Target, a GCN5 family acetyltransferase from Actinomycetes: MTSDDAPTAAAPLDRIAGSGAMLRDQLVLELDGRVVGDILVRVEDAWAQREVAHLAVGTQAELGWTLDPAVGGRGLATEAVRAALRIAFEGLGVRRVVASAFADNAPSLRLAERVGVRRESYAVADSLHRDLGWMDGVGYALLAEEWAARA

Starting antibody Fv, heavy and light variable domains: VH: EVQLLESGGGLVQPGGSLRLSCAASGFRISIFLMAWVRQAPGKGLEWVSRINGEDGKTHYADSVKGRFTISRDNSKNTLYLQMNSLRAEDTAVYYCAGPNIFVIRLGDPNGYGEFAHWGQGTLVTVSS VL: DIQMTQSPSSLSASVGDRVTITCRASQSISSYLAWYQQKPGKAPKLLIYKASNLQTGVPSRFSGSGSGTEFSLTISGLQPDDFATYYCQQYYSNVYTFGQGTKVEIK

Computed backbone of the complex, before any changes:
Amino acid sequence: MTSDDAPTAAAPLDRIAGSGAMLRDQLVLELDGRVVGDILVRVEDAWAQREVAHLAVGTQAELGWTLDPAVGGRGLATEAVRAALRIAFEGLGVRRVVASAFADNAPSLRLAERVGVRRESYAVADSLHRDLGWMDGVGYALLAEEWAARA
Amino acid sequence: EVQLLESGGGLVQPGGSLRLSCAASGFRISIFLMAWVRQAPGKGLEWVSRINGEDGKTHYADSVKGRFTISRDNSKNTLYLQMNSLRAEDTAVYYCAGPNIFVIRLGDPNGYGEFAHWGQGTLVTVSS
Amino acid sequence: DIQMTQSPSSLSASVGDRVTITCRASQSISSYLAWYQQKPGKAPKLLIYKASNLQTGVPSRFSGSGSGTEFSLTISGLQPDDFATYYCQQYYSNVYTFGQGTKVEIK
């Protein structure tokens, strides 16, 4: 199962378990030694009131994936997203992961639900698709304690 | 950026003990395979021990089995090697090593066993 | 344990040469083989993983090939920075082993 067309290339993340506005934040996916996609793991700050903003630094990650159709089937897309979740929670120590998709992207919605991220929002006409114009978006999230409970 | 910094090396008599530490930064070691690799002066590389990321299982080279223990403290992001009953042939520079953390390898049951990240090494000398 | 045997143990070559180092495993390791470069006083540097995949940041003059029991590392157009010792390593089993090393010296 795939969510989007695969990118032509992916670069290593510059920022893992740290902060910085210029860091790269993509993980390379390989299948049989070939690059077949990437997963964005962008560490970001949570919103916070000024007095406690320093405690919210680097506490959330945005996940996004671009998968080559070749990873469709065989559970490979699920494997990839679960590995990225483990890196975000356990490798980078974030407390919350978010992801979003176009509402009509059924493969990505099914994948998000299969890996166990929780649907939190539906946003009317909030996202611009390159061919279809303004589309609805679906937001997903998972907390570190929810991740730990499922392990 | 990924860094591995070893410490705890030194001079010790045969039969003695040392504990090596490897402080990691730029990633959390809790989910990655980590290893110790040593190199005796003028000799080649010898793998010593590894600890699996997810399940924490440990493996040892026959030359150290029963004498050395690899462990980690995930809260301190630090890998350890407890070395007991040291012998002259244990004299070496000891390297902490970790995998390529920027790549997810799909459908690969043997995963990450190559070492993309190395510390600078710490010297252990076992001499009377 | 899976024994890894490198050949040659040393070689002399000139800048611009093409050199090939071989590594033989005592049993099949599929493609689970890595190559490292090491200079005196420095930690090893990963060049190649899974027999033929070039590690990020490694010059394309390095290439790896092989599977099963026979593997090779080739340096096409040897540069002054390439004079070093090279090691292969299997990671097919959970007990890792290195080859004994190949020293590449300037002629």
């Amino acid at each position: 199962m795939t969510s989007d067309d695969a990118p032509t290339a992916a670069a290593p993340l510059d920022r893992i378990a740290g902060s910085g506005a210029m860091l790269r934040d993509q993980l390379v996916l390989e299948l049989d030694g070939r690059v077949v996609g990437d997963i964005l793991v962008r560490v970001e700050d949570a919103w916070a009131q000024r007095e406690v903003a320093h405690l919210a630094v680097g506490t959330q990650a945005e996940l996004g994936w671009t998968l080559d159709p070749a990873v469709g089937g065989r559970g490979l897309a699920t494997e990839a997203v679960r590995a990225a979740l483990r890196i975000a929670f356990e490798g980078l120590g974030v407390r919350r992961v978010v992801a979003s998709a176009f509402a009509d992207n059924a493969p990505s919605l099914r994948l998000a639900e299969r890996v166990g991220v929780r649907r939190e929002s539906y946003a009317v006409a909030d996202s611009l698709h390159r061919d279809l114009g303004w589309m609805d978006g679906v937001g997903y999230a998972l907390l570190a304690e929810e991740w730990a409970a499922r392990a | 950026e990924v860094q591995l910094l070893e410490s705890g090396g030194g001079l010790v008599q045969p039969g003695g003990s040392l504990r090596l530490s490897c402080a990691a930064s730029g990633f959390r070691i809790s989910i990655f395979l980590m290893a110790w690799v040593r190199q005796a002066p003028g000799k080649g590389l010898e793998w010593v021990s590894r600890i699996n990321g997810e399940d924490g299982k440990t493996h040892y080279a026959d030359s150290v089995k029963g004498r050395f223990t690899i462990s980690r403290d995930n809260s301190k992001n630090t890998l350890y090697l407890q070395m007991n009953s040291l012998r002259a042939e244990d004299t070496a520079v000891y390297y902490c090593a970790g995998p390529n953390i920027f790549v997810i390898r799909l459908g690969d049951p043997n995963g990450y066993g190559e070492f993309a990240h190395w510390g600078q090494g710490t010297l252990v000398t076992v001499s009377s | 344990d899976i024994q890894m045997t490198q050949s040659p143990s040393s070689l002399s070559a000139s800048v611009g040469d093409r050199v090939t180092i071989t590594c033989r495993a005592s049993q099949s390791i599929s493609s689970y083989l890595a190559w490292y470069q090491q200079k005196p006083g420095k930690a090893p540097k990963l060049l190649i993983y899974k027999a033929s995949n070039l590690q990020t940041g490694v010059p394309s003059r390095f290439s790896g090939s092989g599977s099963g029991t026979e593997f090779s590392l080739t340096i096409s157009g040897l540069q002054p920075d390439d004079f070093a010792t090279y090691y292969c390593q299997q990671y097919y089993s959970n007990v890792y082993t290195f080859g004994q090393g190949t020293k590449v010296e300037i002629k």

The site combined a target strand, L27 to L31, with a helical surface running from L76 to L92. Heavy CDR-H3 hydrogen-bonded to the strand's backbone at V28 and E30 and set I104 and L106 against hydrophobic target residues. Heavy CDR-H1 lay against R86, I87, E90 and G91, while light Y49 reached E30.

Numbering is sequential along each chain, and antibody residues are marked heavy or light to distinguish them from the target's. All structures and binding outcomes here were predicted, and none was tested experimentally.

## Mutant 1: heavy 31 and 106

Heavy I31→V/L106→V shortened two hydrophobic side chains. Heavy I31 had packed against R86, I87, E90 and G91, while heavy L106 lay on L76, E79 and A80 and bonded to E30 through the backbone. Per the model, the pair greatly lowered affinity relative to the starting design. No reliable pose emerged. Valine may have been too short at either position, but the effects were not separated.

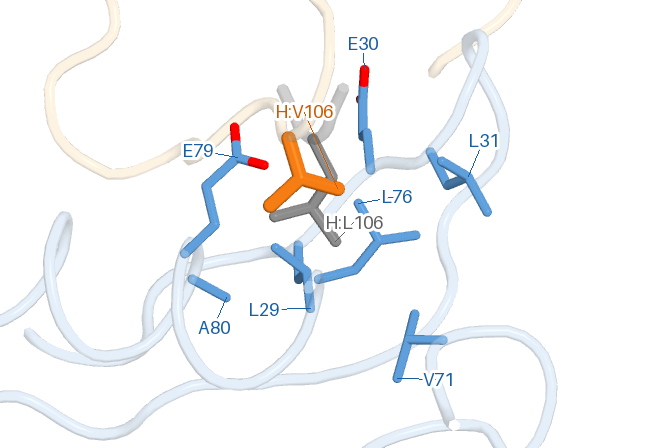
Heavy L106→V near target L76, E79 and A80, with the old side chain gray, the new one orange and target residues blue. The close-ups each come from a single predicted structure, whose polar contacts are dashed; only those that persist from model to model count as bonds in the text.

## Mutant 2: heavy 27

Heavy F27→I replaced an aromatic residue that only grazed G91. In the computational screen, it was predicted to weaken binding severely, and the complex could not be placed with confidence. So faint a contact does not explain the loss. The ring may instead have supported the shape of CDR-H1.

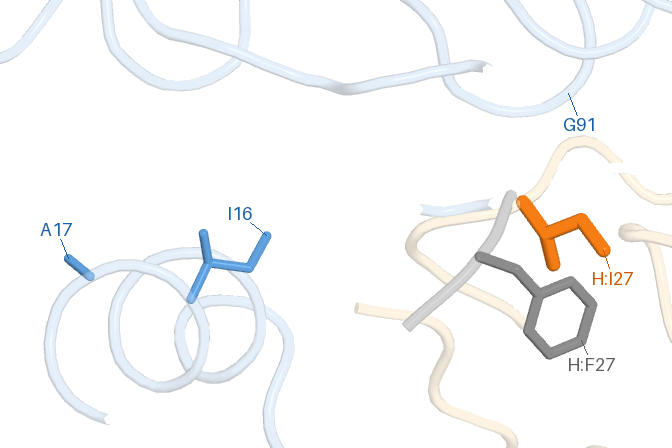
Heavy F27→I near target I16, A17 and G91.

## Mutant 3: heavy 28

Heavy R28→D reversed the charge of a residue that packed against E90 and G91 and shared a backbone hydrogen bond with G91. Introducing it sharply decreased predicted affinity and left the pose uncertain. Aspartate probably lost the reach of arginine while placing a negative charge near acidic E90.

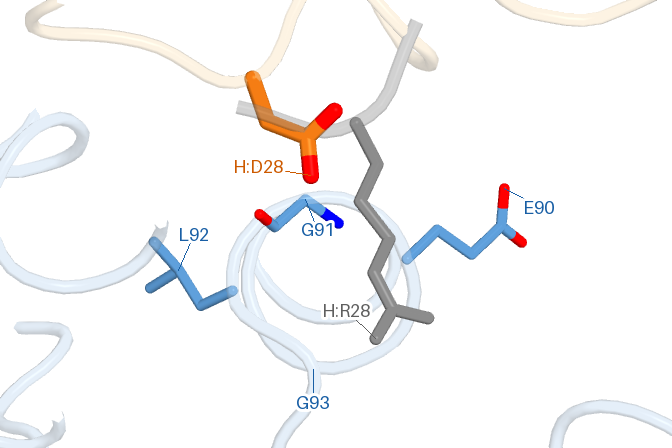
Heavy R28→D near target E90, G91 and L92.

## Mutant 4: heavy 103 and 105

Heavy V103→H/R105→N altered two neighbors of E30: the valine had packed against it, and the arginine had formed a salt bridge with it. This mutant was predicted to engage the target less tightly than the best design so far, still the starting one. It gave no dependable pose. Losing the positive charge could have mattered, as could losing a β-branched residue suited to strand pairing.

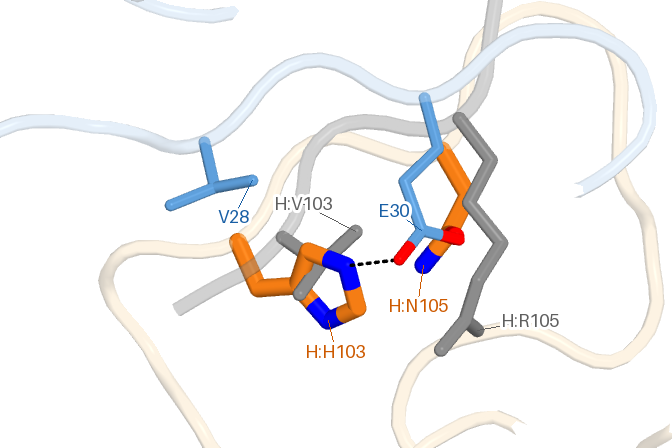
Heavy V103→H/R105→N near target V28 and E30.

## Mutant 5: heavy 26, 102 and 106

Heavy G26→F/F102→I/L106→Q touched both CDR-H1 and CDR-H3. The glycine had no steady target contact, the phenylalanine bonded to the V28 backbone, and the leucine bonded to E30 and covered L76, E79 and A80. Per the model, affinity fell steeply, and no binding arrangement was trustworthy. Polar glutamine seemed a poor match for the leucine's largely nonpolar surroundings, although either accompanying substitution could have been responsible.

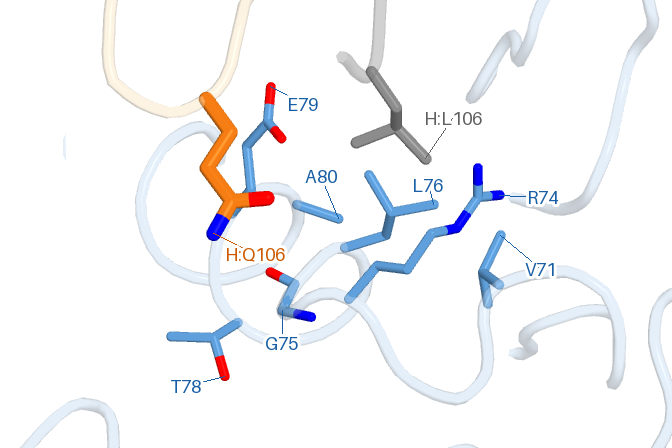
Heavy L106→Q, laid onto the earlier design's pose, near target V71, L76, E79 and A80.

## Mutant 6: heavy 101

Heavy I101→Y enlarged a residue that just brushed L27. The screen suggested that it probably weakened binding, though this call was less certain. The pose was unresolved, so the contacts offered no explanation. A bulky ring may have disturbed the start of the strand-pairing segment.

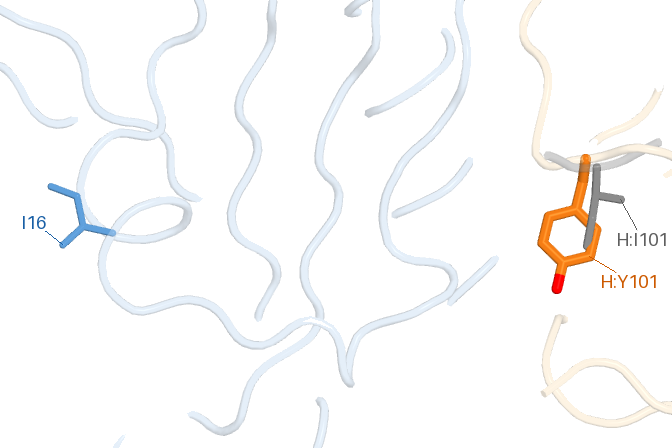
Heavy I101→Y near target I16.

## Mutant 7: heavy 103

Heavy V103→E put an acid in place of the valine resting on E30. Introducing it decreased predicted affinity, again without a reliable pose. Repulsion from E30 was a plausible cause. Glutamate, like the histidine in mutant 4, also gave up valine's compact, strand-favoring shape.

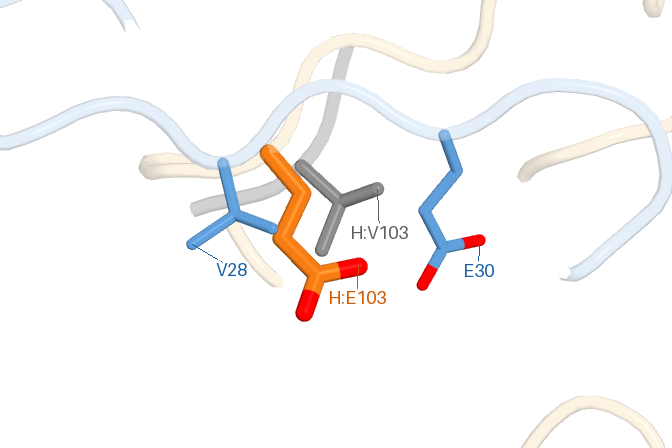
Heavy V103→E near target V28 and E30.

## Mutant 8: heavy 30 and 114, light 96

Heavy S30→K/E114→D was combined with light Y96→L. Only the serine had a steady target contact, a hydrogen bond to the E90 backbone. The mutant was predicted to engage the target more tightly than the starting design, and it became the best design so far, with all three substitutions carried forward.

None of the new residues held a steady contact in this model, so the interface did not explain the gain. Lysine may have complemented the charge of E90, or the other substitutions may have adjusted the loops from behind.

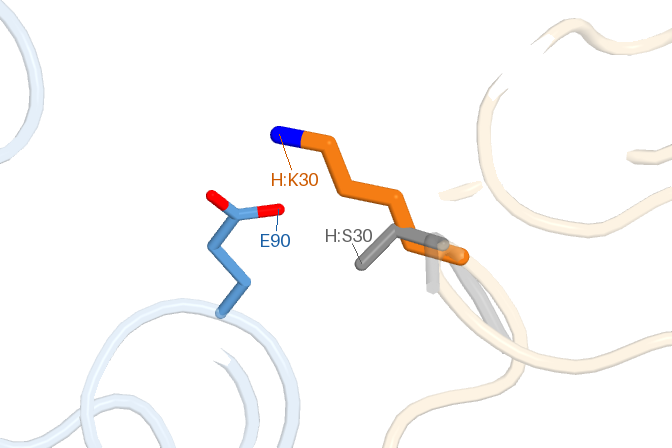
Heavy S30→K near target E90.

## Mutant 9: heavy 32 and 33

Heavy F32→Y/L33→D added polarity at two CDR-H1 positions, neither in steady contact with the target. Per the model, the pair boosted affinity over mutant 8, and both were kept in the new best design so far.

Heavy Y32 lightly touched I87, while heavy D33 stayed clear of the target. Heavy I31 gained a backbone hydrogen bond to R86, and heavy R28 lost its bond to G91. This exchange suggested that CDR-H1 had settled differently on the helix, though neither substitution could be credited alone.

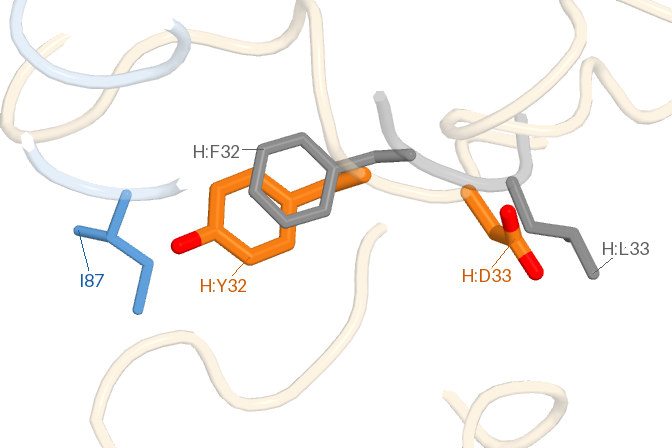
Heavy F32→Y/L33→D near target I87.

## Mutant 10: heavy 27, 32 and 105

Heavy F27→M/Y32→F/R105→G changed residues that had only marginal contacts in mutant 9: the phenylalanine with I16, the tyrosine with I87, and the arginine with E30 and E79. The screen predicted much weaker binding and found no convincing pose. As in mutant 2, removing the heavy F27 ring may have unsettled CDR-H1. Glycine could also have loosened CDR-H3, and the tyrosine hydroxyl was lost at the same time.

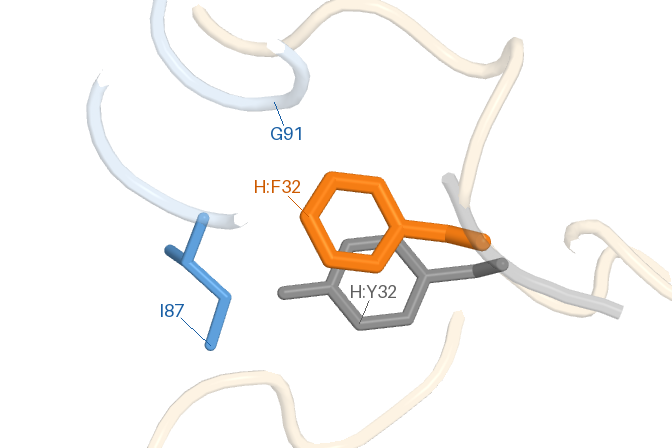
Heavy Y32→F near target I87 and G91.

## Mutant 11: heavy 101

Heavy I101→P placed a backbone-constraining residue where isoleucine had skimmed L27. Introducing it increased predicted affinity over mutant 9, making this the best design so far.

Proline touched L27 just as lightly. Heavy I31 lost its hydrogen bond to R86 and heavy E54 stopped packing on that residue, so the contacts did not account for the improvement. Proline may have held CDR-H3 in a shape ready to pair with the strand, which the tyrosine of mutant 6 would not have done.

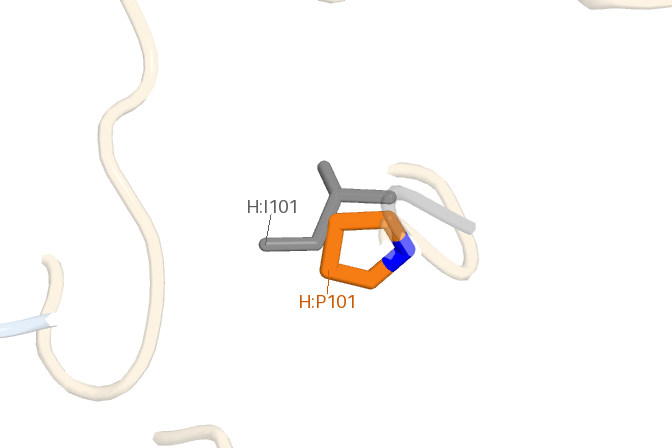
Heavy I101→P, with no target residue close enough to be drawn.

## Mutant 12: heavy 26 and 28

Heavy G26→P/R28→Y was made on mutant 11, where the glycine formed backbone hydrogen bonds with A21 and L23 and the arginine packed on L92. The mutant was predicted to engage the target less tightly than the best design so far.

Tyrosine spread across L13, I16, G91 and L92, but proline lost the hydrogen bonds and merely grazed M22 and L23. Proline has no amide hydrogen to donate and cannot adopt many glycine conformations, which may have outweighed the wider packing. Loss of the arginine's charge could also have contributed.

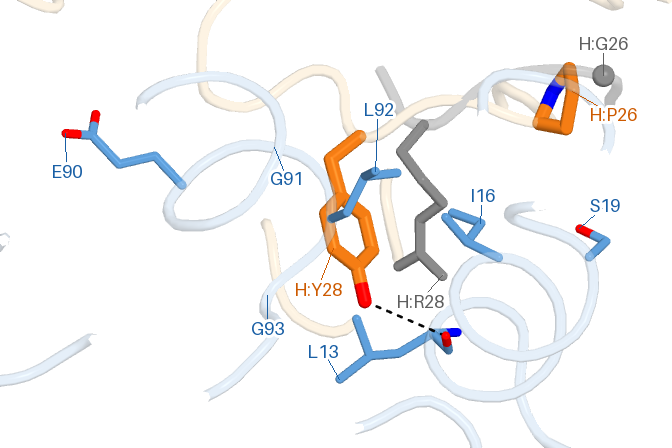
Heavy G26→P/R28→Y near target L13, I16, G91 and L92.

## Mutant 13: heavy 104

Heavy I104→T changed the residue that packed among L27, L29, A83 and I87 and made backbone hydrogen bonds with V28 and E30. Per the model, this substitution alone drastically lowered affinity, leaving no credible pose. Threonine kept the β-branch, so the likely faults were its smaller size and a hydroxyl placed in a hydrophobic pocket.

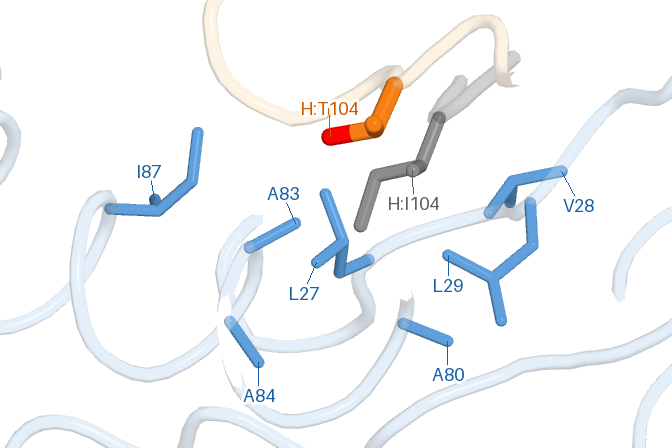
Heavy I104→T near target L27, L29, A83 and I87.

## Mutant 14: heavy 105 and 108

Heavy R105→N/D108→N neutralized two charges. The arginine had been in slight contact with E30 and E79, and the aspartate with E79. In the screen, the pair was predicted to weaken binding greatly.

Both asparagines kept those slight contacts, and light K50 even gained a salt bridge with D32, so the contacts did not explain the drop. Arginine may have helped through longer-range attraction to this acidic patch. That would fit mutants 4 and 10, though it was never replaced alone.

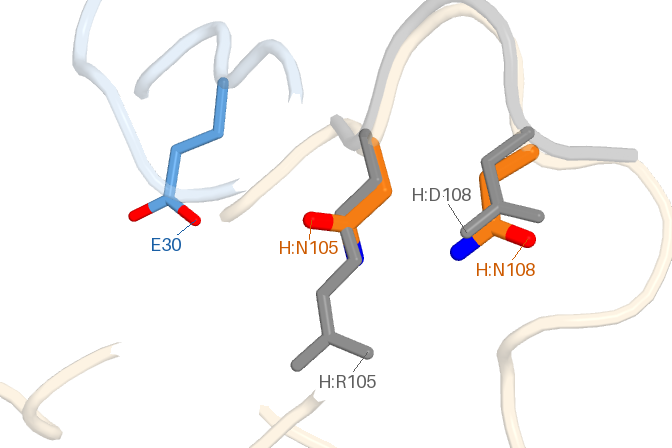
Heavy R105→N/D108→N near target E30.

## The resulting design

Mutant 11 was the best overall, with a confident modelled interface and predicted binding far stronger than at the start. It carried heavy S30→K/F32→Y/L33→D/I101→P/E114→D and light Y96→L.

Its sequence: VH: EVQLLESGGGLVQPGGSLRLSCAASGFRIKIYDMAWVRQAPGKGLEWVSRINGEDGKTHYADSVKGRFTISRDNSKNTLYLQMNSLRAEDTAVYYCAGPNPFVIRLGDPNGYGDFAHWGQGTLVTVSS VL: DIQMTQSPSSLSASVGDRVTITCRASQSISSYLAWYQQKPGKAPKLLIYKASNLQTGVPSRFSGSGSGTEFSLTISGLQPDDFATYYCQQYYSNVLTFGQGTKVEIK

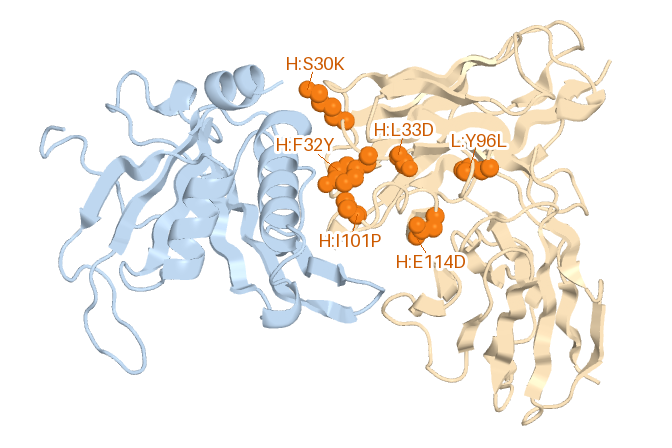
The whole final complex, with the target pale blue, the binder pale orange and side chains that differ from the start as orange spheres.

## What the target wants

The predictions favored a CDR-H3 that paired with the target strand, with heavy F102, I104 and L106 making backbone bonds to V28 and E30. Heavy 104 called for a full-sized hydrophobic side chain among L27, L29, A83 and I87. Valine at heavy 103 was preferred to an acid beside E30. Leucine at heavy 106 and arginine at 105 also looked worth keeping, although they were only changed in combinations.

In CDR-H1, the final model had heavy G26 and F27 bonding through their backbones to the target's A21–L23 loop. Heavy R28 rested on L92, K30 packed on E90 and bonded to its backbone, and I31 covered R86, I87, E90 and G91. The predictions favored retaining the aromatic ring at heavy 27 and, less clearly, glycine at 26.

Predicted gains came from positions with little direct contact, most clearly proline at heavy 101. The models argued against shrinking the hydrophobic anchors or making them polar, and against acids at heavy 28 or 103, next to the target's glutamates.